Student: What is the target, and where does the antibody sit on it?

Tutor: It is a Costars family protein from flowering plants. The site is mostly loop, with a short stretch of helix alongside. All structures and effects here are computed predictions, judged at the interface, rather than measurements.

Student: Here is the target sequence: MNVEEEVGKLKEEIQRLGQQQPDGSYKVKFGVLFNDDRCANIFEALVGTLRAAKKRKFVTYDGELLLQGVHDNVEITLLPPVVAAA

And here is the starting Fv: VH: DVHLQESGPGLVKPSQSLSLTCYVTGYSITRRYVWTWIRQFPGNKLEWMGYISFSGIIDYNPSLKNRISITRDTSKNQFFLKLNSVTAEDTASYYCAATRSGGESLIEYWGQGTTLTVSS VL: QIVLTQSPAIMSASPGEKVTLTCSASSTSLSQFLYWYQQKPGSSPKLWIYSASNLASGVPARFSGSGSGTSYSLTISSLEAEDGASYFCHQHRDLPFTFGGGTKLEIK

Modelled complex:
Amino acid sequence: MNVEEEVGKLKEEIQRLGQQQPDGSYKVKFGVLFNDDRCANIFEALVGTLRAAKKRKFVTYDGELLLQGVHDNVEITLLPPVVAAA
Amino acid sequence: DVHLQESGPGLVKPSQSLSLTCYVTGYSITRRYVWTWIRQFPGNKLEWMGYISFSGIIDYNPSLKNRISITRDTSKNQFFLKLNSVTAEDTASYYCAATRSGGESLIEYWGQGTTLTVSS
Amino acid sequence: QIVLTQSPAIMSASPGEKVTLTCSASSTSLSQFLYWYQQKPGSSPKLWIYSASNLASGVPARFSGSGSGTSYSLTISSLEAEDGASYFCHQHRDLPFTFGGGTKLEIK
């Protein structure tokens, strides 16, 4: 699976597992993504996919190389789609 | 338990490249560790140099970008540091280290270190 | 880059005393990305505390870590002779990952 495909699936999984915010963003903890069985089957390297999504500005979170068990409480924010200014 | 041992030339002339090998035993470098190089200067200052993860993610210290290369040979269970265009300021003890999650804990091992001197 | 400042640079204390070492980050909350290392003369550093407050395996219970935001501490509740070492804080939040200058703890 290529990086673009994995980033697209990551958006879907954050929406499934996360909580929608008033601004249309979604928030989910890293540990929730990492420990989810469906995510484990989709992503070969979740941390790499998260970093690619962060570089592409689809998500934000503190840190770079997140480690399961240690950084489980780091919050991943899926940014809302860009909308045209009114 | 993971055991790491650094090996290198000990002495390198200015403007040449240094090459170090980390020999890893007790665990496969393709498993869930992050494989890191750190150096310690005279005066004990520590500098993180870069890593290669089990999945092949690489990050380098920007101060060393364009001079540093970290690679691995999974068949030999070894990973490597190459630093080009060295100067006396690269004189240090060089360590390799391995870090992983152990579930709810962090597990980390360091090699014993090897001293590298840059001198003519 | 995130600069970590450790104070004091050198500390002396007697067995049985409570000892507190500090680490300050220049600008950014570190939270779970703050680590502590112990290094004895002639040895490599060892991971001692991770995520600000969690003891690494084998670390005696007299050690504790605390702090939030930009301010962190390593505390030894009752100093023992084997605790003489240099202690370094380390941040793994932003590239480049950095170490503090260290505190050398000397046993009287």

How do they meet?

Tutor: I call the heavy chain HC and the light chain LC, numbering each sequentially; residues without a chain label are the target's. HC Tyr51 and HC Asp59 engage the helix at Arg51. Along the loop, LC Arg93 pairs with Asp62, LC Leu95 and LC Phe97 lie against Glu64, and HC Val34 meets Leu65. HC CDR-H3 reaches Gln68 and Val70, while LC Phe33 spans Asp62, Gly63, Leu66, His71 and Val74.

Student: What does HC G102S + LC R93K do?

Tutor: It is expected to help, and becomes the best design so far. In CDR-L3, LC Lys93 still rests on Asp62 but trades arginine's salt bridge for a backbone hydrogen bond with Gly63. HC Ile57 gains contact with Leu65, while HC Ser101 loses a hydrogen bond to Gln68. HC position 102 has no steady contact either way, and neither mutation can be credited alone.

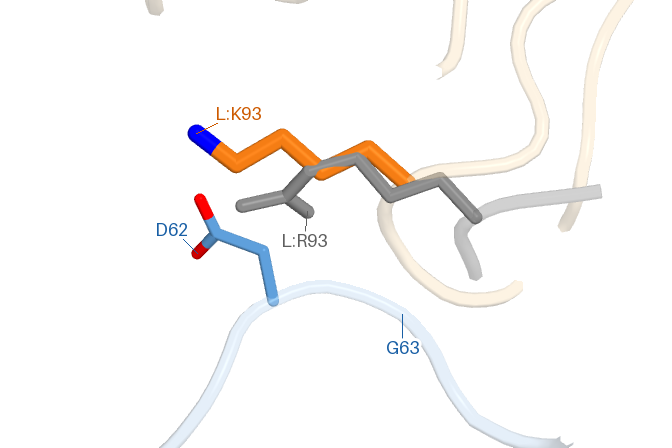
LC R93K beside Asp62 and Gly63, with the old side chain gray, the new one orange and target residues blue. Each close-up shows one of several predicted models, with close polar atoms joined by dashes; the text goes by what most predictions agree on, which may be fewer bonds.

Student: What about LC H92D + LC F97Y?

Tutor: Computed binding hardly moves, so neither is kept. LC His92 only grazes Gly63, whereas aspartate hydrogen-bonds to His71. At LC position 97, phenylalanine's packing on Glu64 gives way to tyrosine's faint contact with Glu64 and Leu65. Gain and loss may cancel.

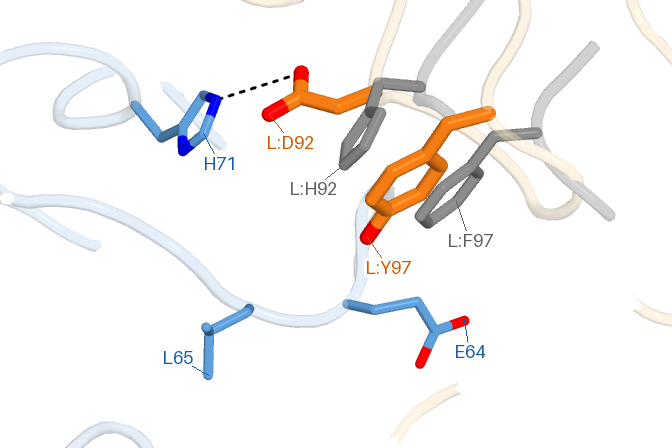
LC H92D + LC F97Y with Glu64, Leu65 and His71.

Student: And LC F33I + LC L95F + LC F97S?

Tutor: The calculation strongly disfavors it, and gives no reliable pose. Isoleucine probably cannot cover the broad patch under the LC Phe33 ring in CDR-L1, but both side chains against Glu64 change too, so the cause is uncertain.

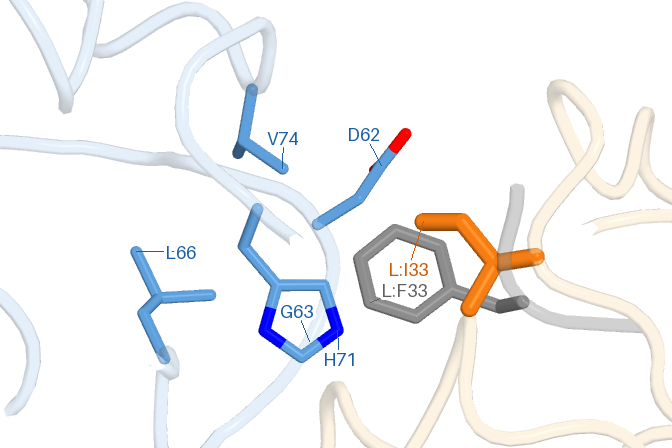
LC F33I laid onto the earlier design's pose, with Asp62, Gly63, Leu66, His71 and Val74.

Student: How does HC I57E + LC Q32N fare?

Tutor: It is expected to hurt. HC Ile57, in CDR-H2, lies against Arg51 and Leu65, and LC Gln32 against Val74. Glutamate could complement Arg51, while the shorter asparagine might fall short of Val74, but the new placement is too uncertain to check either idea.

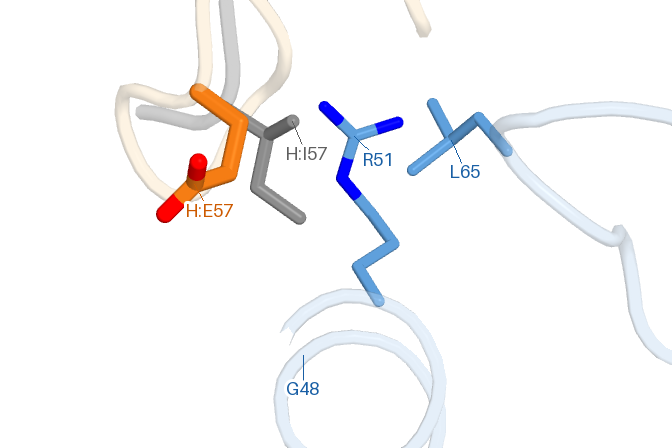
HC I57E overlaid on the earlier pose, near Gly48, Arg51 and Leu65.

Student: What happens with LC S51G + LC L95M?

Tutor: Computed binding drops sharply, with no dependable structure. LC Ser51 in CDR-L2 only brushes Val70, and LC Leu95 rests on Glu64. Glycine and methionine both add flexibility, which might unsettle these contacts.

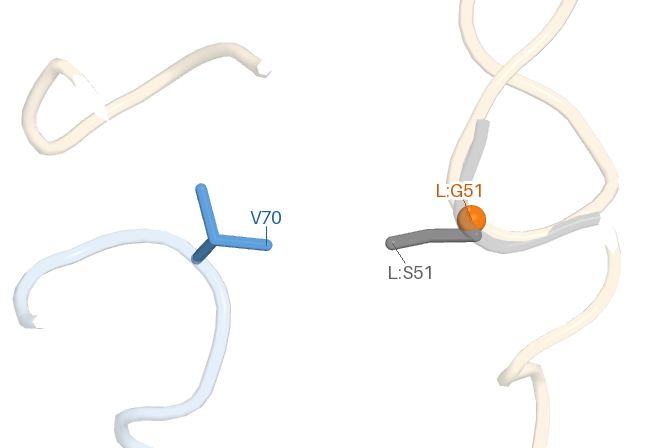
LC S51G superimposed on the earlier pose, beside Val70.

Student: What of HC G103N + LC L95E?

Tutor: That is predicted to be very harmful, and the binder's position is unresolved. Glutamate in place of LC Leu95 would face Glu64, probably repelling it. Asparagine also adds bulk where HC Gly103 skims Gln68, Gly69 and Val70.

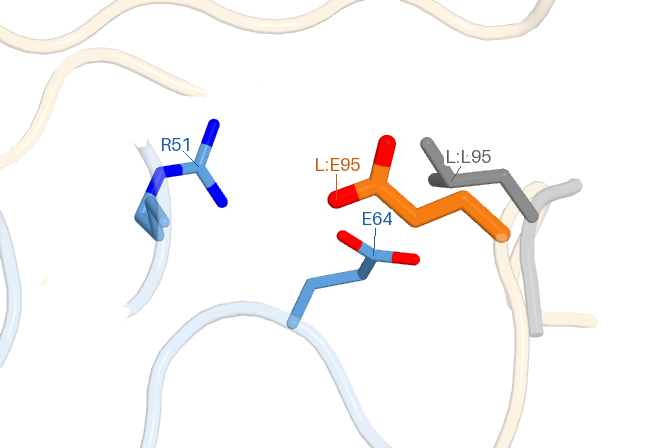
LC L95E placed on the earlier pose, with Arg51 and Glu64.

Student: And HC S101Y + LC Q32L?

Tutor: It is expected to hurt badly, though no convincing pose shows how. HC Ser101 hydrogen-bonds to the Gln68 backbone and touches Val70, a close approach that tyrosine may be too large for. Leucine meanwhile removes the polar amide of LC Gln32, next to Val74.

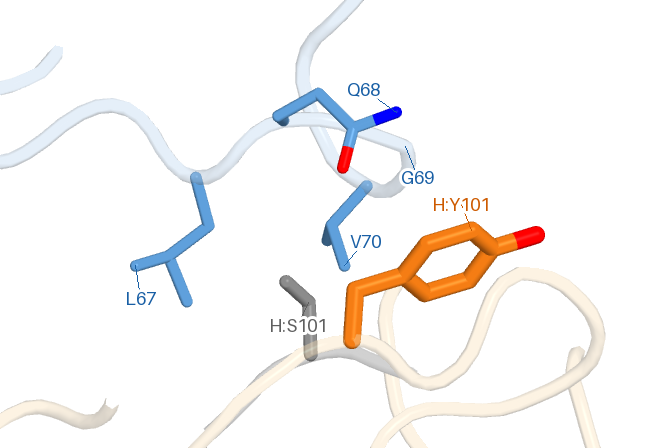
HC S101Y among Leu67, Gln68, Gly69 and Val70.

Student: What does HC G103H + HC E104L give?

Tutor: A large fall in computed binding, and an uncertain pose. Both original CDR-H3 residues just graze Gly69 and Val70, so lost contacts explain little. The substitutions may alter the loop's shape.

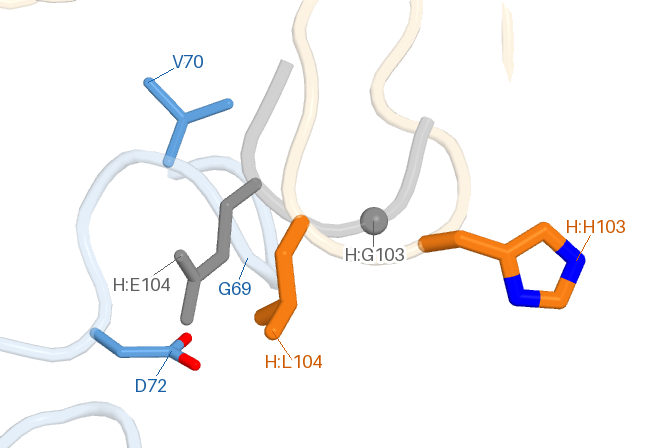
HC G103H + HC E104L near Gly69, Val70 and Asp72.

Student: How about HC I57W + LC Q32K?

Tutor: This design is heavily disfavored by the calculation. Tryptophan could crowd the space HC Ile57 fills by Arg51 and Leu65, and lysine brings a charge to where LC Gln32 meets Val74. Without a trustworthy pose, both remain guesses.

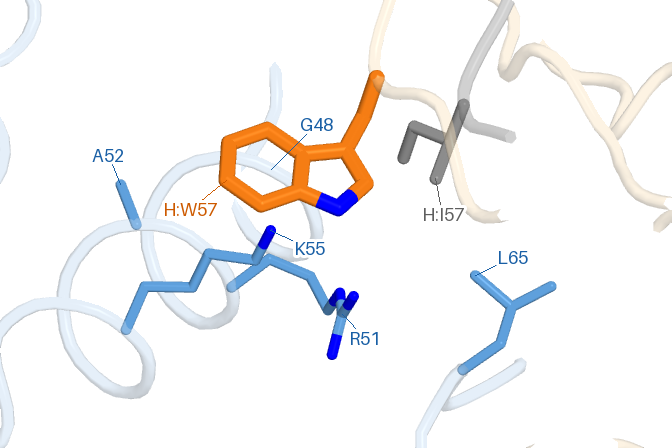
HC I57W with Gly48, Arg51, Ala52, Lys55 and Leu65.

Student: And HC Y51K + LC F97H?

Tutor: Computed binding goes far down, and the complex is not confidently placed. HC Tyr51 covers Leu65, and lysine would replace that ring with a positive charge near Arg51. Histidine also offers Glu64 a smaller, more polar ring than LC Phe97 does. Either could contribute.

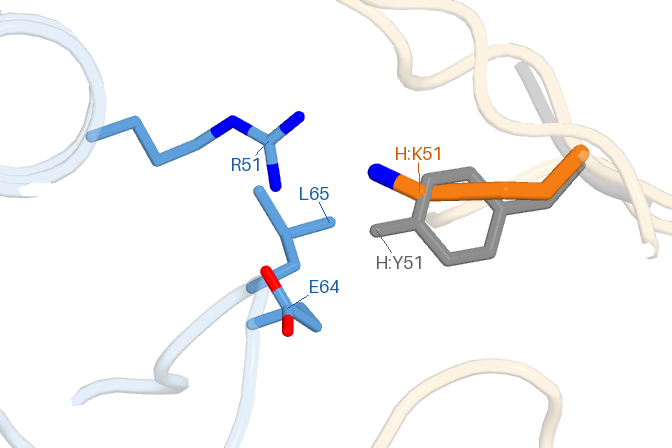
HC Y51K laid onto the earlier pose, with Arg51, Glu64 and Leu65.

Student: What does HC R32T + LC H92D do?

Tutor: It is predicted to be helpful, and takes over as the best design so far. LC Asp92 lightly touches Glu64 and His71 instead of Gly63. LC Gln32 gains packing on His71 and a hydrogen bond to the Asn73 backbone, as in the earlier design with H92D, though LC Lys93 loses its bond to Gly63. HC position 32 in CDR-H1 makes no steady contact before or after, so any effect there is presumably indirect.

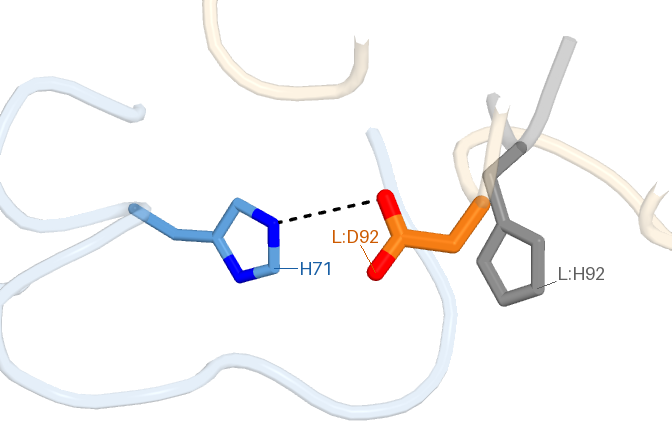
LC H92D beside His71.

Student: What about HC S101H + LC K93S?

Tutor: The prediction is that it hurts greatly, leaving no reliable pose. Histidine, like tyrosine, may be too bulky where HC Ser101 bonds to the Gln68 backbone. Serine also lacks the reach and positive charge that LC Lys93 offers Asp62.

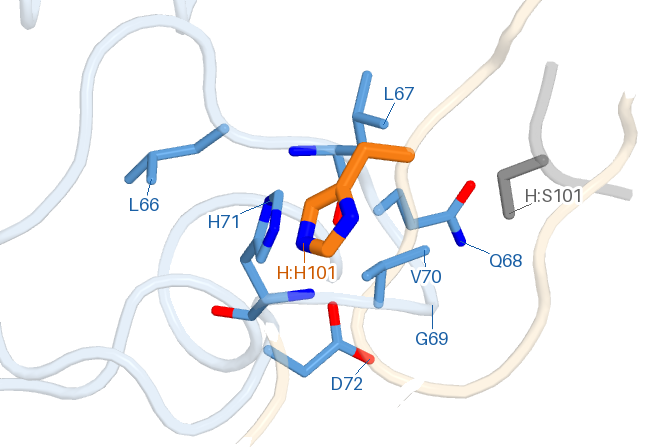
HC S101H overlaid on the earlier pose, along the target loop from Leu66 to Asp72.

Student: And HC I57F + LC L95F?

Tutor: Computed binding goes down. HC Phe57 keeps isoleucine's contact with Arg51 but loses Leu65, and LC Ser51 slips off Val70. LC Phe95 sits on Glu64 as leucine does, so the larger rings appear to add nothing.

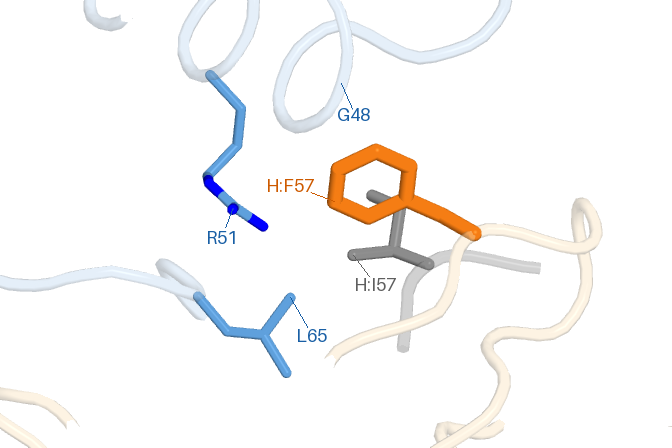
HC I57F with Gly48, Arg51 and Leu65.

Student: How does HC G103L + LC L95Y fare?

Tutor: The calculation disfavors it. LC Tyr95 keeps the packing on Glu64 and adds a hydrogen bond to Arg51, while HC Leu103 loses glycine's light touch on Gln68 and Gly69. The contacts do not clearly explain the decline; an extra hydrogen bond need not improve a design.

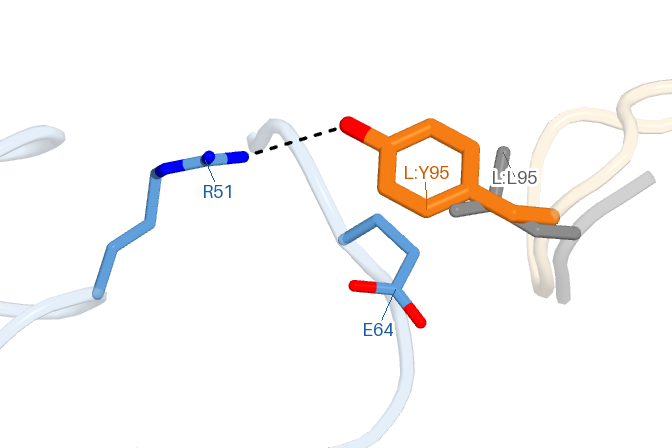
LC L95Y with Arg51 and Glu64.

Student: What of HC S53G + HC G103R + LC D92S?

Tutor: It is predicted to be harmless but no real gain, so it is set aside. HC Arg103 reaches beyond glycine's range to hydrogen-bond with Asn35, and packs on Gln68, so this position can take a large residue. However, HC Gly53 loses serine's faint contact with Leu65, and packing fades between HC Ser101 and Gln68 and between LC Ser51 and Val70. LC Ser92, like aspartate, touches only lightly.

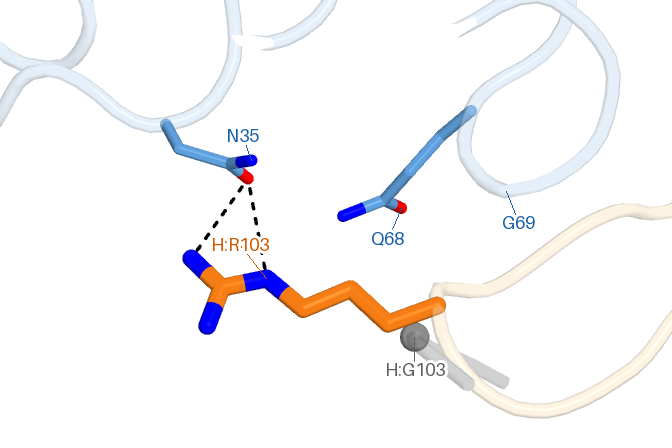
HC G103R with Asn35, Gln68 and Gly69.

Student: And HC I57E + HC S105G + LC F97Y?

Tutor: Computed binding goes up, making this the best design so far. HC Glu57 gives up isoleucine's contact with Leu65 but forms a salt bridge with Arg51. HC Gly105 brushes Gln68, where serine has no steady contact, and LC Tyr97 sits more loosely on Glu64 than phenylalanine. The charge pair is a plausible reason, but I57E also appears in the disfavored design with LC Q32N, so its companions seem to matter.

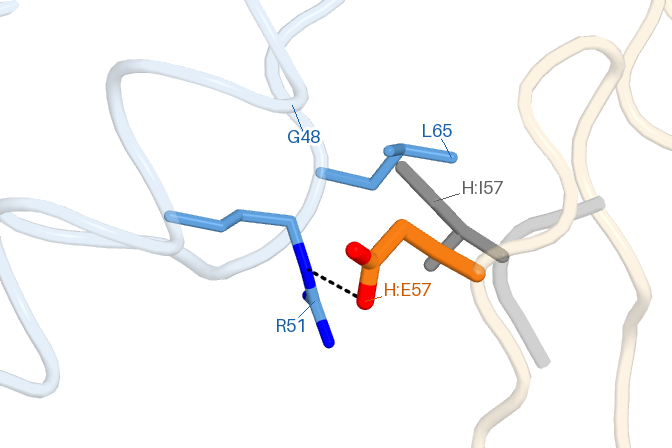
HC I57E with Gly48, Arg51 and Leu65.

Student: What happens with HC S102G + LC K93Y?

Tutor: It is predicted to do serious harm, with no credible pose. Tyrosine removes the positive charge of LC Lys93 beside Asp62. Glycine may also loosen CDR-H3, where HC Ser102 now grazes Gln68 and Gly69.

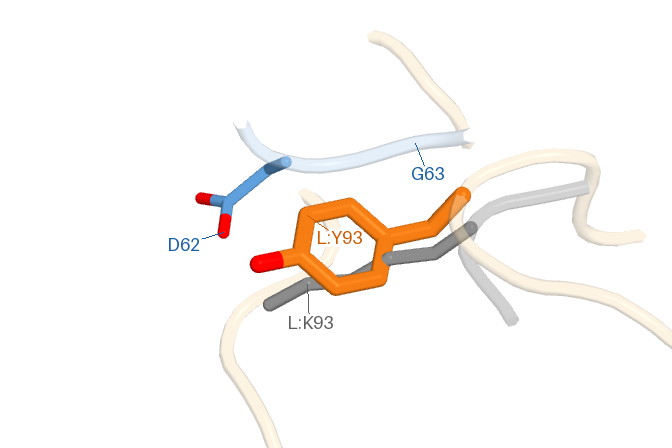
LC K93Y placed on the earlier pose, beside Asp62 and Gly63.

Student: And HC I107K + LC K93R?

Tutor: The calculation favors it, and both mutations are kept. LC Arg93 retains lysine's packing on Asp62 and restores the salt bridge. HC position 107 has no steady contact as isoleucine or lysine. The bridge may help, though it is not isolated, and the earlier design that loses it is also favored.

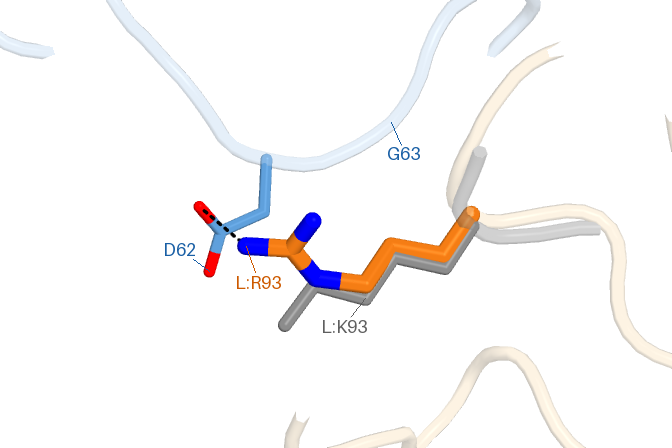
LC K93R with Asp62 and Gly63.

Student: Which design is best overall?

Tutor: This last one, with a confidently modelled interface and predicted binding far above the start. It carries HC R32T + I57E + G102S + S105G + I107K and LC H92D + F97Y, with LC position 93 back to arginine.

Its sequence is: VH: DVHLQESGPGLVKPSQSLSLTCYVTGYSITRTYVWTWIRQFPGNKLEWMGYISFSGEIDYNPSLKNRISITRDTSKNQFFLKLNSVTAEDTASYYCAATRSSGEGLKEYWGQGTTLTVSS VL: QIVLTQSPAIMSASPGEKVTLTCSASSTSLSQFLYWYQQKPGSSPKLWIYSASNLASGVPARFSGSGSGTSYSLTISSLEAEDGASYFCHQDRDLPYTFGGGTKLEIK

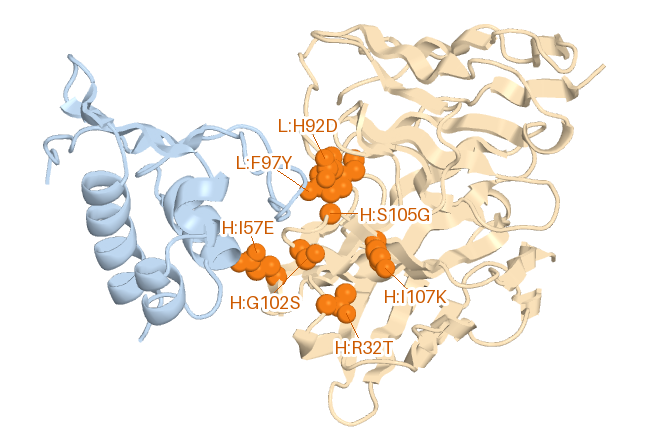
The final complex, with the target pale blue, the binder pale orange and side chains that differ from the start as orange spheres.

Student: So what does this target want from a binder?

Tutor: The predictions favor complementary charges: HC Glu57 and HC Asp59 against Arg51, and arginine or lysine at LC position 93 against Asp62. Between them, they favor aromatic and nonpolar cover, with HC Val34 and HC Tyr51 on Leu65, LC Leu95 on Glu64, and LC Phe33 across the loop. HC Leu106, LC Tyr35 and LC Tyr50 gather around Val70.

Polar side chains supply the hydrogen bonds: the small HC Ser101 to the Gln68 backbone, LC Ser51 to the Val70 backbone, LC Gln32 to the Asn73 backbone, and LC Tyr35 and LC Asp92 to His71.

The predictions disfavor designs with large rings at HC positions 57 or 101, an uncharged LC position 93, or replacements for LC Gln32, LC Phe33, LC Leu95 or HC Tyr51. At HC position 103 they lean toward glycine, with arginine tolerated. Since every design combines mutations, these preferences are inferences, and real binding remains unknown.